# Antibody loops against a HigA family antidote protein

The target is a HigA family addiction module antidote protein from Sutterellaceae, possibly a single domain of it, and its residues are written without a prefix: MKVKPIPEKTALPPGSMIGEMLAMQQISLSRFASALEMTETDAESLLAGSLPLTDAIAKKLETLLDLPAHFWLGLEASYRSDLKK

The starting antibody Fv has a heavy chain (H:) and a light chain (L:), each numbered sequentially: VH: EVQLQESGPSLVKPSQTLSLTCSVTGDSRTIDFWSWIRKFPGNKLEYMGYILGSGFTDYHPSLKSRISITRDTSKNQHYLQLSSVTTEDTATYYCANLLQFYWGEGTLVTVSA VL: DIVLTQSPATLSVTPGDSVSLSCRASQSIDRYLHWYQQKSHESPRLLIKYISELQSGIPSRFSGSGSGTDFTLSINSVETEDFGMYFCQQSYSWHFTFGGGTKLEIK

Here is the predicted structure of the unmutated complex.
């Protein structure tokens, strides 16, 4: 998983942090999608911020990446709030 | 493999702004989640806040009106500013990444007239 | 904020004793409890993450246990290098918090 450039002062999805953690743990997109029980297309959409990060997804991220589900949901809420600006 | 180092003045006068720099070195990949923590005399630790790669910040409510955390990605640095300090802000200040458990060496800042 | 209450505040022991340090959370924090050691003029040193995961380079005499709200750091046969402060820290809520610490000192 390659790190994408971070634009200045734009809303970043939780997927930016997810992608960095996947790269660090050498988790492929295929394995990530499988762990989240979704297609690779949907997993890419999640990472880009076009697919909402739901409670169900947050719980699976908790299992996969060892960060609490409410941490992921907090990042999602912040992202969606920033998009409205 | 990743080193965090705090720098800045060790003495600040009351009512001034405390300003610190955290420099991150090393070539290991890191998560862009950068925090400031302080340890008061008496060994109480306080999580002050963090900044994400996006520029998003979140601060401890007791500090929200006085704190600013910023970053310069080109220098691989992030900064703490704490305004209107009093002697109660005397502490050892650490930068850290508490997702990867990296800690800086800490720097003592004394607030005294 | 999630309050972590550590007890006792000070624990005076002789090298060779086995000890247990307590950390109690004001609400369930699941497995998101970590233990640090801090000696004078040093940065906190991670001993155990996620209740019981002993970190590389930490002696096996250290262990962690507990669940929910009640957590314990155990040191089997304390050595002189173990004296110092011990902190618990939660990462369940994004306003991470630390316990007040337990000072382990020589009797």
């Amino acid at each position: 998983m390659k790190v994408k450039p971070i634009p200045e002062k734009t809303a970043l999805p939780p997927g930016s942090m997810i992608g960095e953690m996947l790269a660090m743990q050498q988790i492929s997109l295929s394995r990530f999608a499988s762990a989240l029980e979704m297609t690779e297309t949907d997993a890419e959409s999640l990472l880009a911020g076009s697919l909402p990060l739901t409670d169900a997804i947050a719980k699976k991220l908790e299992t996969l990446l060892d960060l609490p589900a409410h941490f992921w949901l907090g990042l999602e809420a912040s992202y969606r709030s920033d998009l409205k600006k | 493999e990743v080193q965090l180092q705090e720098s800045g003045p060790s003495l600040v006068k009351p009512s001034q702004t405390l300003s610190l720099t955290c420099s991150v070195t090393g070539d290991s990949r890191t998560i862009d989640f950068w925090s400031w923590i302080r340890k008061f005399p008496g060994n109480k630790l306080e999580y002050m806040g963090y900044i994400l790669g996006s520029g998003f910040t979140d601060y401890h409510p007791s500090l929200k009106s006085r704190i600013s955390i910023t970053r310069d990605t080109s220098k691989n640095q992030h900064y703490l500013q704490l305004s209107s300090v009093t002697t109660e802000d005397t502490a050892t200040y650490y930068c850290a990444n508490l997702l990867q458990f990296y800690w800086g060496e800490g720097t003592l800042v004394t607030v005294s007239a | 904020d999630i309050v972590l209450t550590q007890s006792p505040a000070t624990l005076s022991v002789t090298p060779g004793d086995s000890v247990s340090l307590s950390c109690r959370a004001s609400q369930s924090i699941d497995r998101y409890l970590h233990w640090y050691q801090q000696k004078s003029h040093e940065s906190p040193r991670l001993l155990i993450k996620y209740i019981s995961e002993l970190q590389s380079g930490i002696p096996s005499r250290f262990s962690g246990s507990g669940s929910g709200t009640d957590f314990t750091l155990s040191i089997n046969s304390v050595e002189t290098e173990d004296f110092g402060m011990y902190f618990c820290q939660q990462s369940y809520s994004w306003h991470f918090t630390f316990g007040g610490g337990t000072k382990l000192e020589i009797k």

All the structures and binding effects described here come from computation, and none has been measured in a laboratory.

## The first and third loops of each chain

What happens when H:I31P puts a proline into CDR-H1? The change is predicted to be harmless, but it brings no gain, and the starting design remains the incumbent. Proline restricts the backbone and can stiffen a loop. Here, though, neither version can be placed on the target with confidence, so there are no reliable contacts to compare.

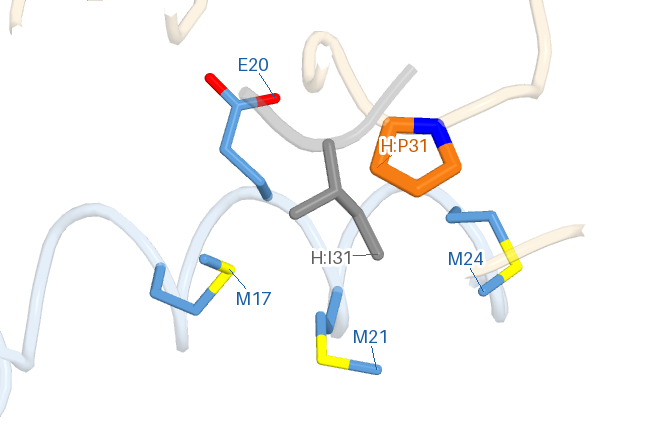
H:I31P is shown with target M17, E20, M21 and M24, with the old side chain in gray, the new one in orange and the target's residues in blue. Only one of the repeated predictions is pictured each time, with dashes for its possible hydrogen bonds; some don't hold up in repeat predictions, and the text doesn't count them.

How does the design respond to L:R31I in CDR-L1? This mutant comes out behind in the prediction and is dropped. A long, positively charged side chain gives way to a branched hydrocarbon that cannot form salt bridges or hydrogen bonds. The lost charge may matter, but with the binding mode uncertain both before and after, that is only a guess.

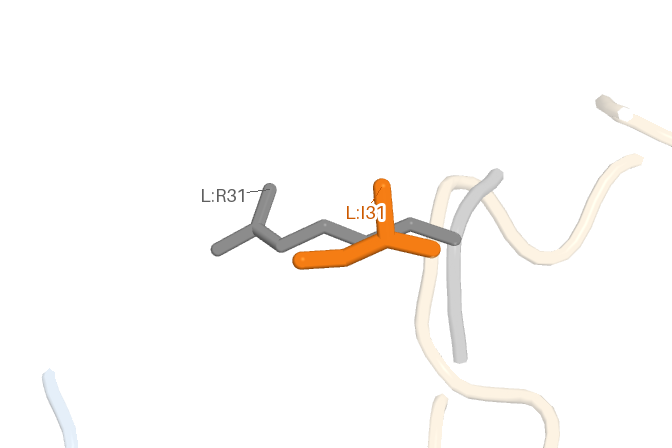
L:R31I is shown with the old binder laid onto the new pose and no target residue near enough to draw.

What does a negative charge in CDR-H3 do, as in H:Q100E? The mutant is about level with the incumbent by the score, so the glutamine stays. Glutamate has nearly the same shape, with an acid in place of the amide. The mutant can be placed on the target, but H:E100 finds no lasting partner there, which may be why the charge earns nothing.

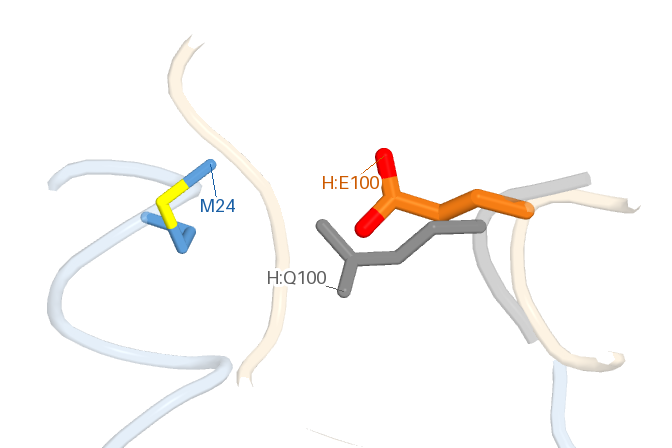
H:Q100E is shown beside target M24.

How does L:Y92T fare, trading a ring in CDR-L3 for a short side chain? The prediction hardly moves, and the change is not kept. Threonine retains a hydroxyl group while giving up the broad aromatic surface. Both versions lack a dependable placement, so the tie says little about what the ring could do in a settled interface.

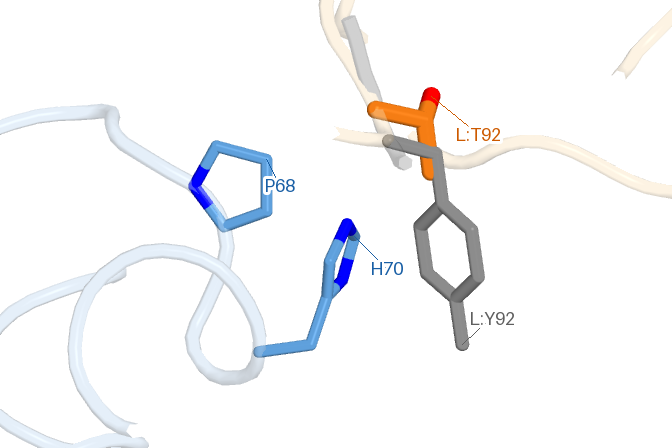
L:Y92T is shown with target P68 and H70.

Back in CDR-L1, what comes of L:R31Y? The mutant is inferior by the score, and the arginine stays. Unlike isoleucine, tyrosine can form a hydrogen bond, yet both replacements are neutral and both lose ground. This suggests that the charge or reach of arginine is useful, although the placement is again too uncertain to reveal a partner.

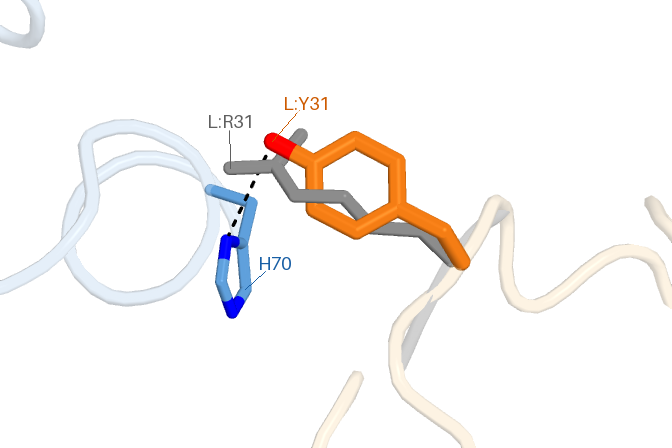
L:R31Y is shown near target H70, with the old binder laid onto the new pose.

What about a purely hydrophobic side chain in CDR-L3, with L:Y92L? It is predicted to be harmless, with no advantage that would displace the incumbent. Where the tyrosine had no trustworthy contacts, L:L92 rests against P68 in a target loop. Leucine is a natural partner for the nonpolar proline ring, but gaining this contact does not lift the design.

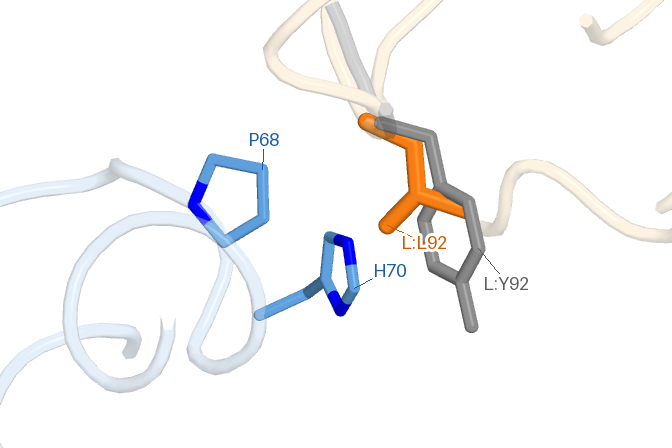
L:Y92L is shown with target P68 and H70.

What follows when L:Y32M removes a ring from CDR-L1? The change is predicted to be harmful and is discarded. Methionine is flexible and has neither the flat face nor the hydroxyl of tyrosine. Either feature could matter, but neither design has a well-defined binding mode that would explain the loss.

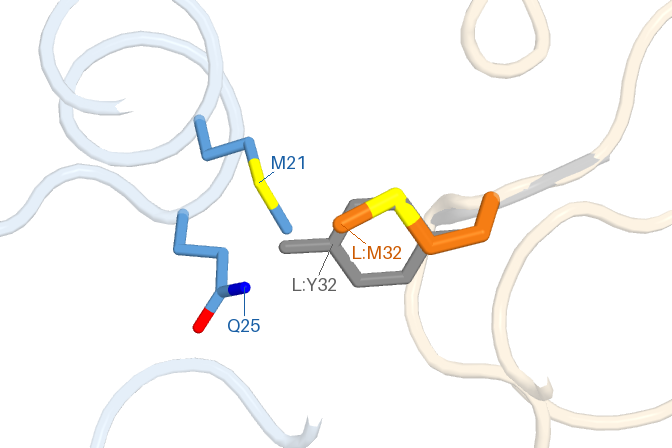
L:Y32M is shown with target M21 and Q25, with the old binder laid onto the new pose.

How does the heavy chain take an arginine-to-isoleucine swap, H:R29I in CDR-H1? The two designs come out roughly even, and the starting sequence is still the incumbent. No contact can be assigned with confidence to either side chain. The same swap was costly at L:R31, a reminder that the effect of a substitution depends on where it is made.

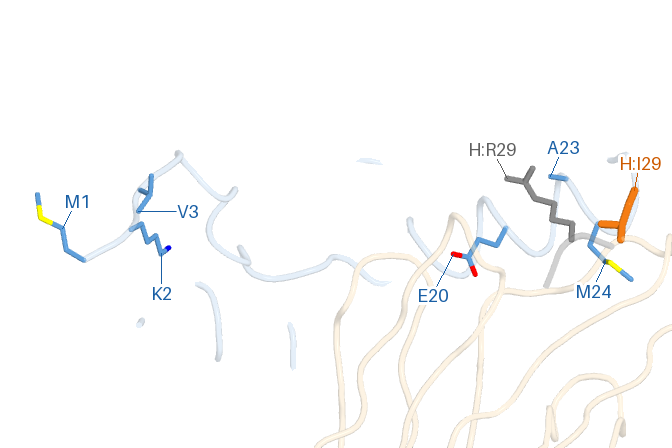
H:R29I is shown with target M1, K2, V3, E20, A23 and M24.

## CDR-H2 and other loops around the site

What is the effect of removing a single methyl group, through H:T57S in CDR-H2? The mutant is superior by the score and becomes the incumbent. The antibody now has a credible placement on the target, although H:S57 makes no persistent contact of its own. Direct contacts therefore do not explain the gain. One possibility is that the unbranched serine lets the loop adopt a more suitable shape.

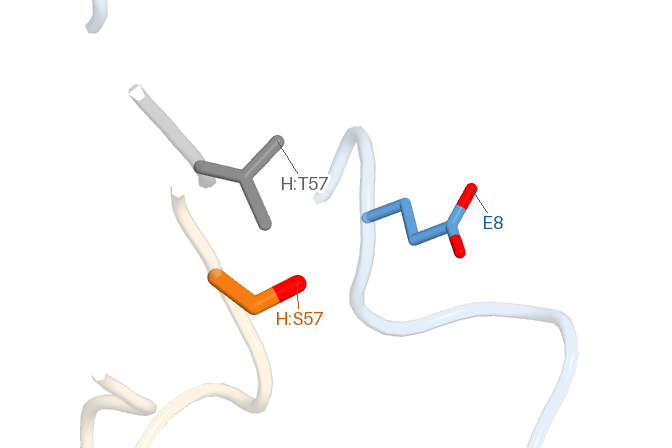
H:T57S is shown near target E8.

With H:S57 in place, what does H:Q100Y do in CDR-H3? The modelled interface deteriorates, and the change is rejected. In the incumbent, H:Q100 lies against M24 on a target helix, whereas the tyrosine mutant can no longer be placed reliably. An aromatic ring often pairs well with methionine, but it may be too bulky here. That would fit the earlier tolerance of glutamate, which is about the size of glutamine.

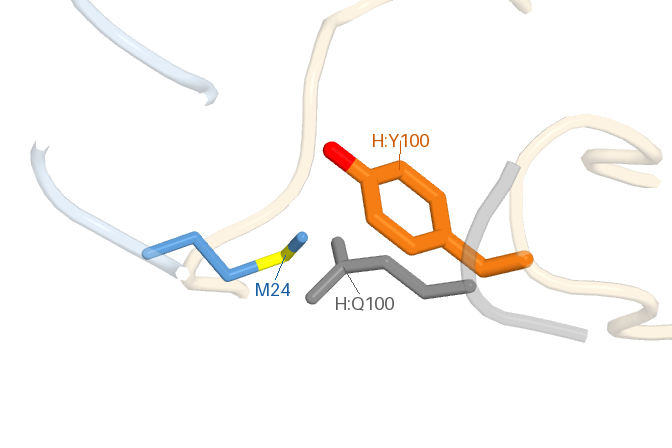
H:Q100Y is shown beside target M24.

What happens if L:D30W replaces an acid in CDR-L1 with a large ring system? This mutant falls behind in the prediction, so the aspartate stays. L:D30 sits close to target E62, and the two negative charges would be expected to repel. Tryptophan removes that charge pairing, but the model also loses its clear binding mode. Perhaps the loop has no room for the ring, or the aspartate helps to hold its shape.

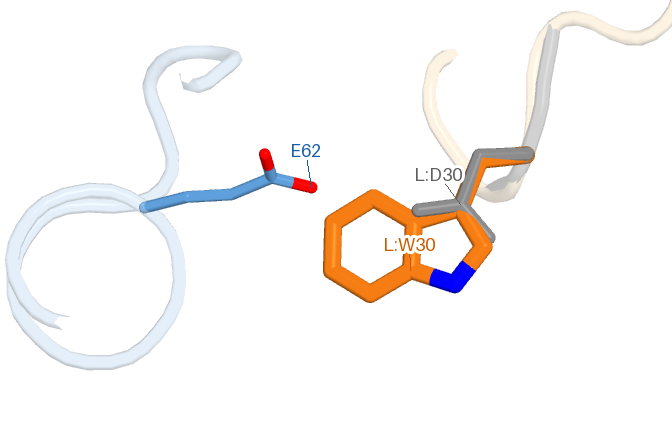
L:D30W is shown near target E62, with the mutant laid onto the earlier design's pose.

## CDR-L3 and the helical stretch from H70 to S78

How does L:W94Q fare, exchanging a tryptophan in CDR-L3 for a slimmer, polar side chain? The modelled interface improves greatly, and this mutant takes over as the incumbent, carrying H:S57 with it. The tryptophan lay against target F71, G74 and L75. Glutamine keeps those contacts and adds a hydrogen bond to the backbone of G74. Since glycine has no side chain, it leaves the helix backbone accessible, which plausibly suits a slender residue with an amide tip.

The antibody also shifts on the target. L:Y92 now leans on P68, and its backbone hydrogen bonds to the backbone of F71 instead of to H70. Meanwhile L:Y50 gives up both its packing against D66 and its hydrogen bond to that residue's backbone. The large gain may reflect this whole rearrangement as much as the glutamine's own bond.

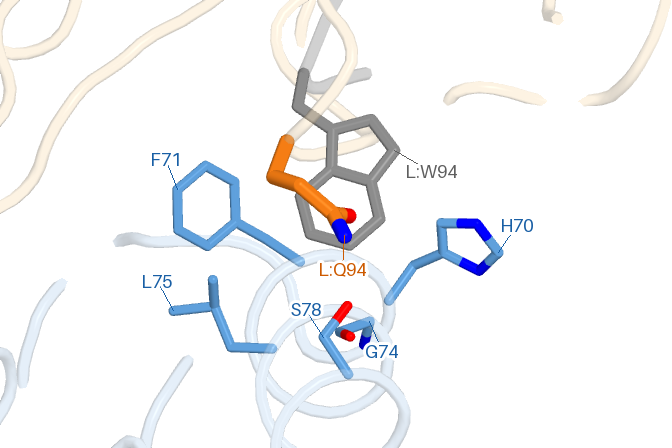
L:W94Q is shown with target H70, F71, G74, L75 and S78.

## The heavy chain and the stretch from L12 to Q26

What results from H:F56E, which turns a phenylalanine in CDR-H2 into an acid? The change is predicted to be helpful, and it joins H:S57 and L:Q94 in a new incumbent. The phenylalanine rested against target S78. Glutamate reaches a different patch, lying along L12 and hydrogen bonding to S16. Its methylene groups can cover the leucine while its carboxylate accepts a bond from the serine, a combination that phenylalanine cannot offer.

Other heavy chain contacts change too. H:Y50 gains packing against L12 and M17, and H:R29 against Q26. In exchange, H:F33 and H:L99 leave F71, and the backbone of H:D32 loses its hydrogen bond to E20. The benefit is probably the net result of these trades.

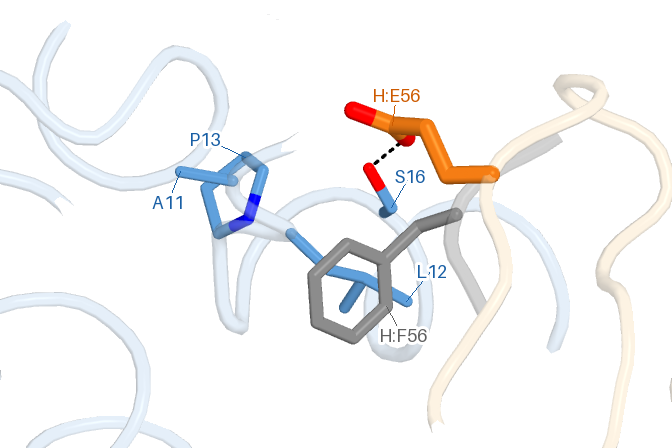
H:F56E is shown with target A11, L12, P13 and S16, with the old binder laid onto the new pose.

What does H:R29I do in this new setting? Once again it is predicted to be harmless without being an advance, and the incumbent keeps its arginine. H:R29 hydrogen bonds to the backbones of target A23 and M24 and lies against M24 and Q26, while isoleucine holds no consistent contact.

The neighbors appear to compensate. H:D32 regains its backbone hydrogen bond to E20, settles against M24 and no longer holds its charge near that of E20, while H:D58 meets L12. A residue can look well connected and still be replaceable.

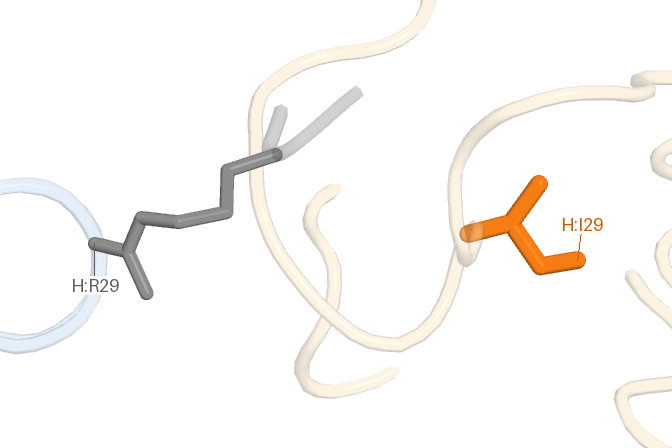
H:R29I is shown with the old binder laid onto the new pose and no target residue within drawing range.

## The light chain and the stretch from E62 to F71

What does a larger side chain do in CDR-L3, with L:S91H? The score is essentially unchanged, so the serine is retained. L:S91 only grazes target P68 and F71, whereas histidine makes fuller contact with P68. L:Y92 already lies against that proline, so further coverage may have little to add.

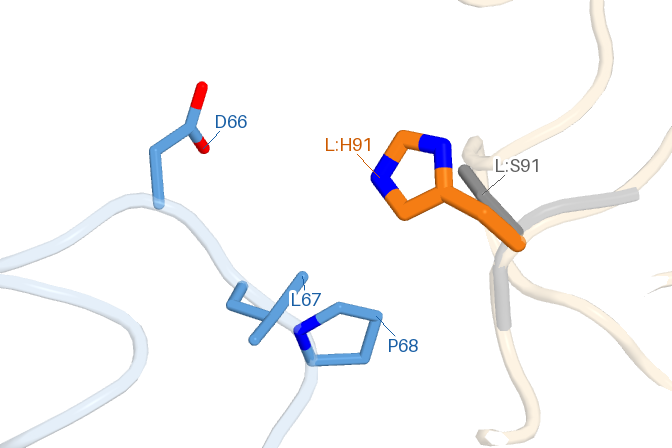
L:S91H is shown with target D66, L67 and P68.

What happens when L:D30R reverses the charge facing target E62? The change is predicted to be harmful and is not carried forward. An acid near another acid gives way to a salt bridge between L:R30 and E62, so the contacts alone do not account for the result. Tryptophan also lost ground here. Both replacements are much larger than aspartate and lack its negative charge, which suggests that CDR-L1 benefits from a small or acidic residue at this position.

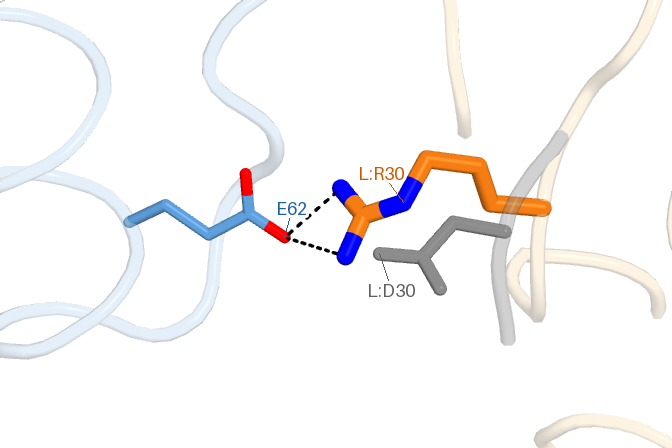
L:D30R is shown with target E62.

How does L:R31Y fare against the present incumbent? It comes out behind in the prediction, and the arginine stays. L:R31 forms a salt bridge with D66 in a target loop, while tyrosine offers the same residue only a neutral hydrogen bond. Losing the charge attraction is a likely cause, consistent with the setbacks from both isoleucine and tyrosine in the starting design.

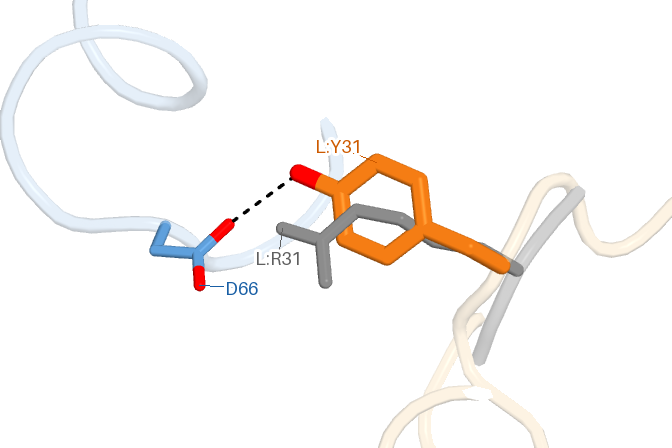
L:R31Y is shown with target D66.

## The interface as a whole

The best design combines H:T57S, L:W94Q and H:F56E. It is far superior to the start by the score, and its interface is predicted with confidence.

Its sequences are: VH: EVQLQESGPSLVKPSQTLSLTCSVTGDSRTIDFWSWIRKFPGNKLEYMGYILGSGESDYHPSLKSRISITRDTSKNQHYLQLSSVTTEDTATYYCANLLQFYWGEGTLVTVSA VL: DIVLTQSPATLSVTPGDSVSLSCRASQSIDRYLHWYQQKSHESPRLLIKYISELQSGIPSRFSGSGSGTDFTLSINSVETEDFGMYFCQQSYSQHFTFGGGTKLEIK

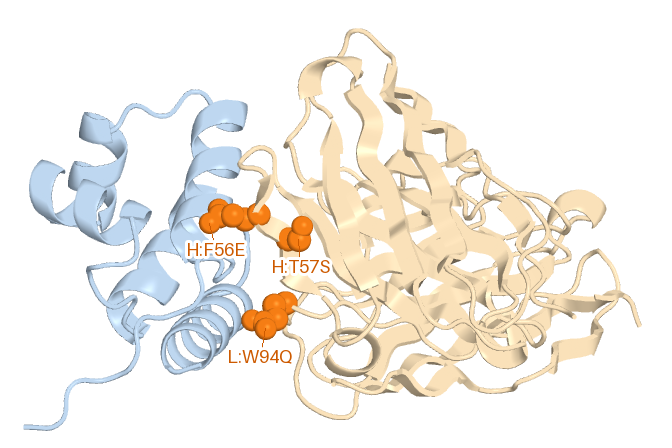
The whole final complex is shown with the target in pale blue, the binder in pale orange and the side chains that differ from the start as orange spheres.

On the light chain side, the predictions favor a slim, polar residue at L:94, the site of the largest gain. In the final model, L:Q94 lies against target F71, G74 and L75, with its hydrogen bonds now going to S78 and the backbone of L75. Aromatic residues surround it: L:F96 meets F71, and L:Y92 covers P68 and H70 while bonding backbone to backbone with F71. The predictions also favor arginine at L:31 opposite D66, and tyrosine over methionine at L:32, where the tyrosine touches P68 and hydrogen bonds to E62.

On the heavy chain side, they favor glutamate at H:56, against L12 and S16, followed by a small serine at H:57. H:I31, H:F33, H:Y50 and H:L52 provide hydrophobic cover for the patch formed by L12, M17, M21 and M24, while the backbones of H:G53 and H:S54 hydrogen bond to E20. H:L99 meets L67, and framework residue H:K64 forms a salt bridge with D82. These supporting roles are read from the model and mostly were not tested.

The predictions argue against tyrosine at H:100, neutral replacements for L:R31, and large side chains at L:30, even one that makes a salt bridge. They are indifferent to extra packing from L:91 and to swapping H:R29 for isoleucine. Overall, they favor side chains that lie along this target's nonpolar surface and end in a polar group able to reach a nearby partner.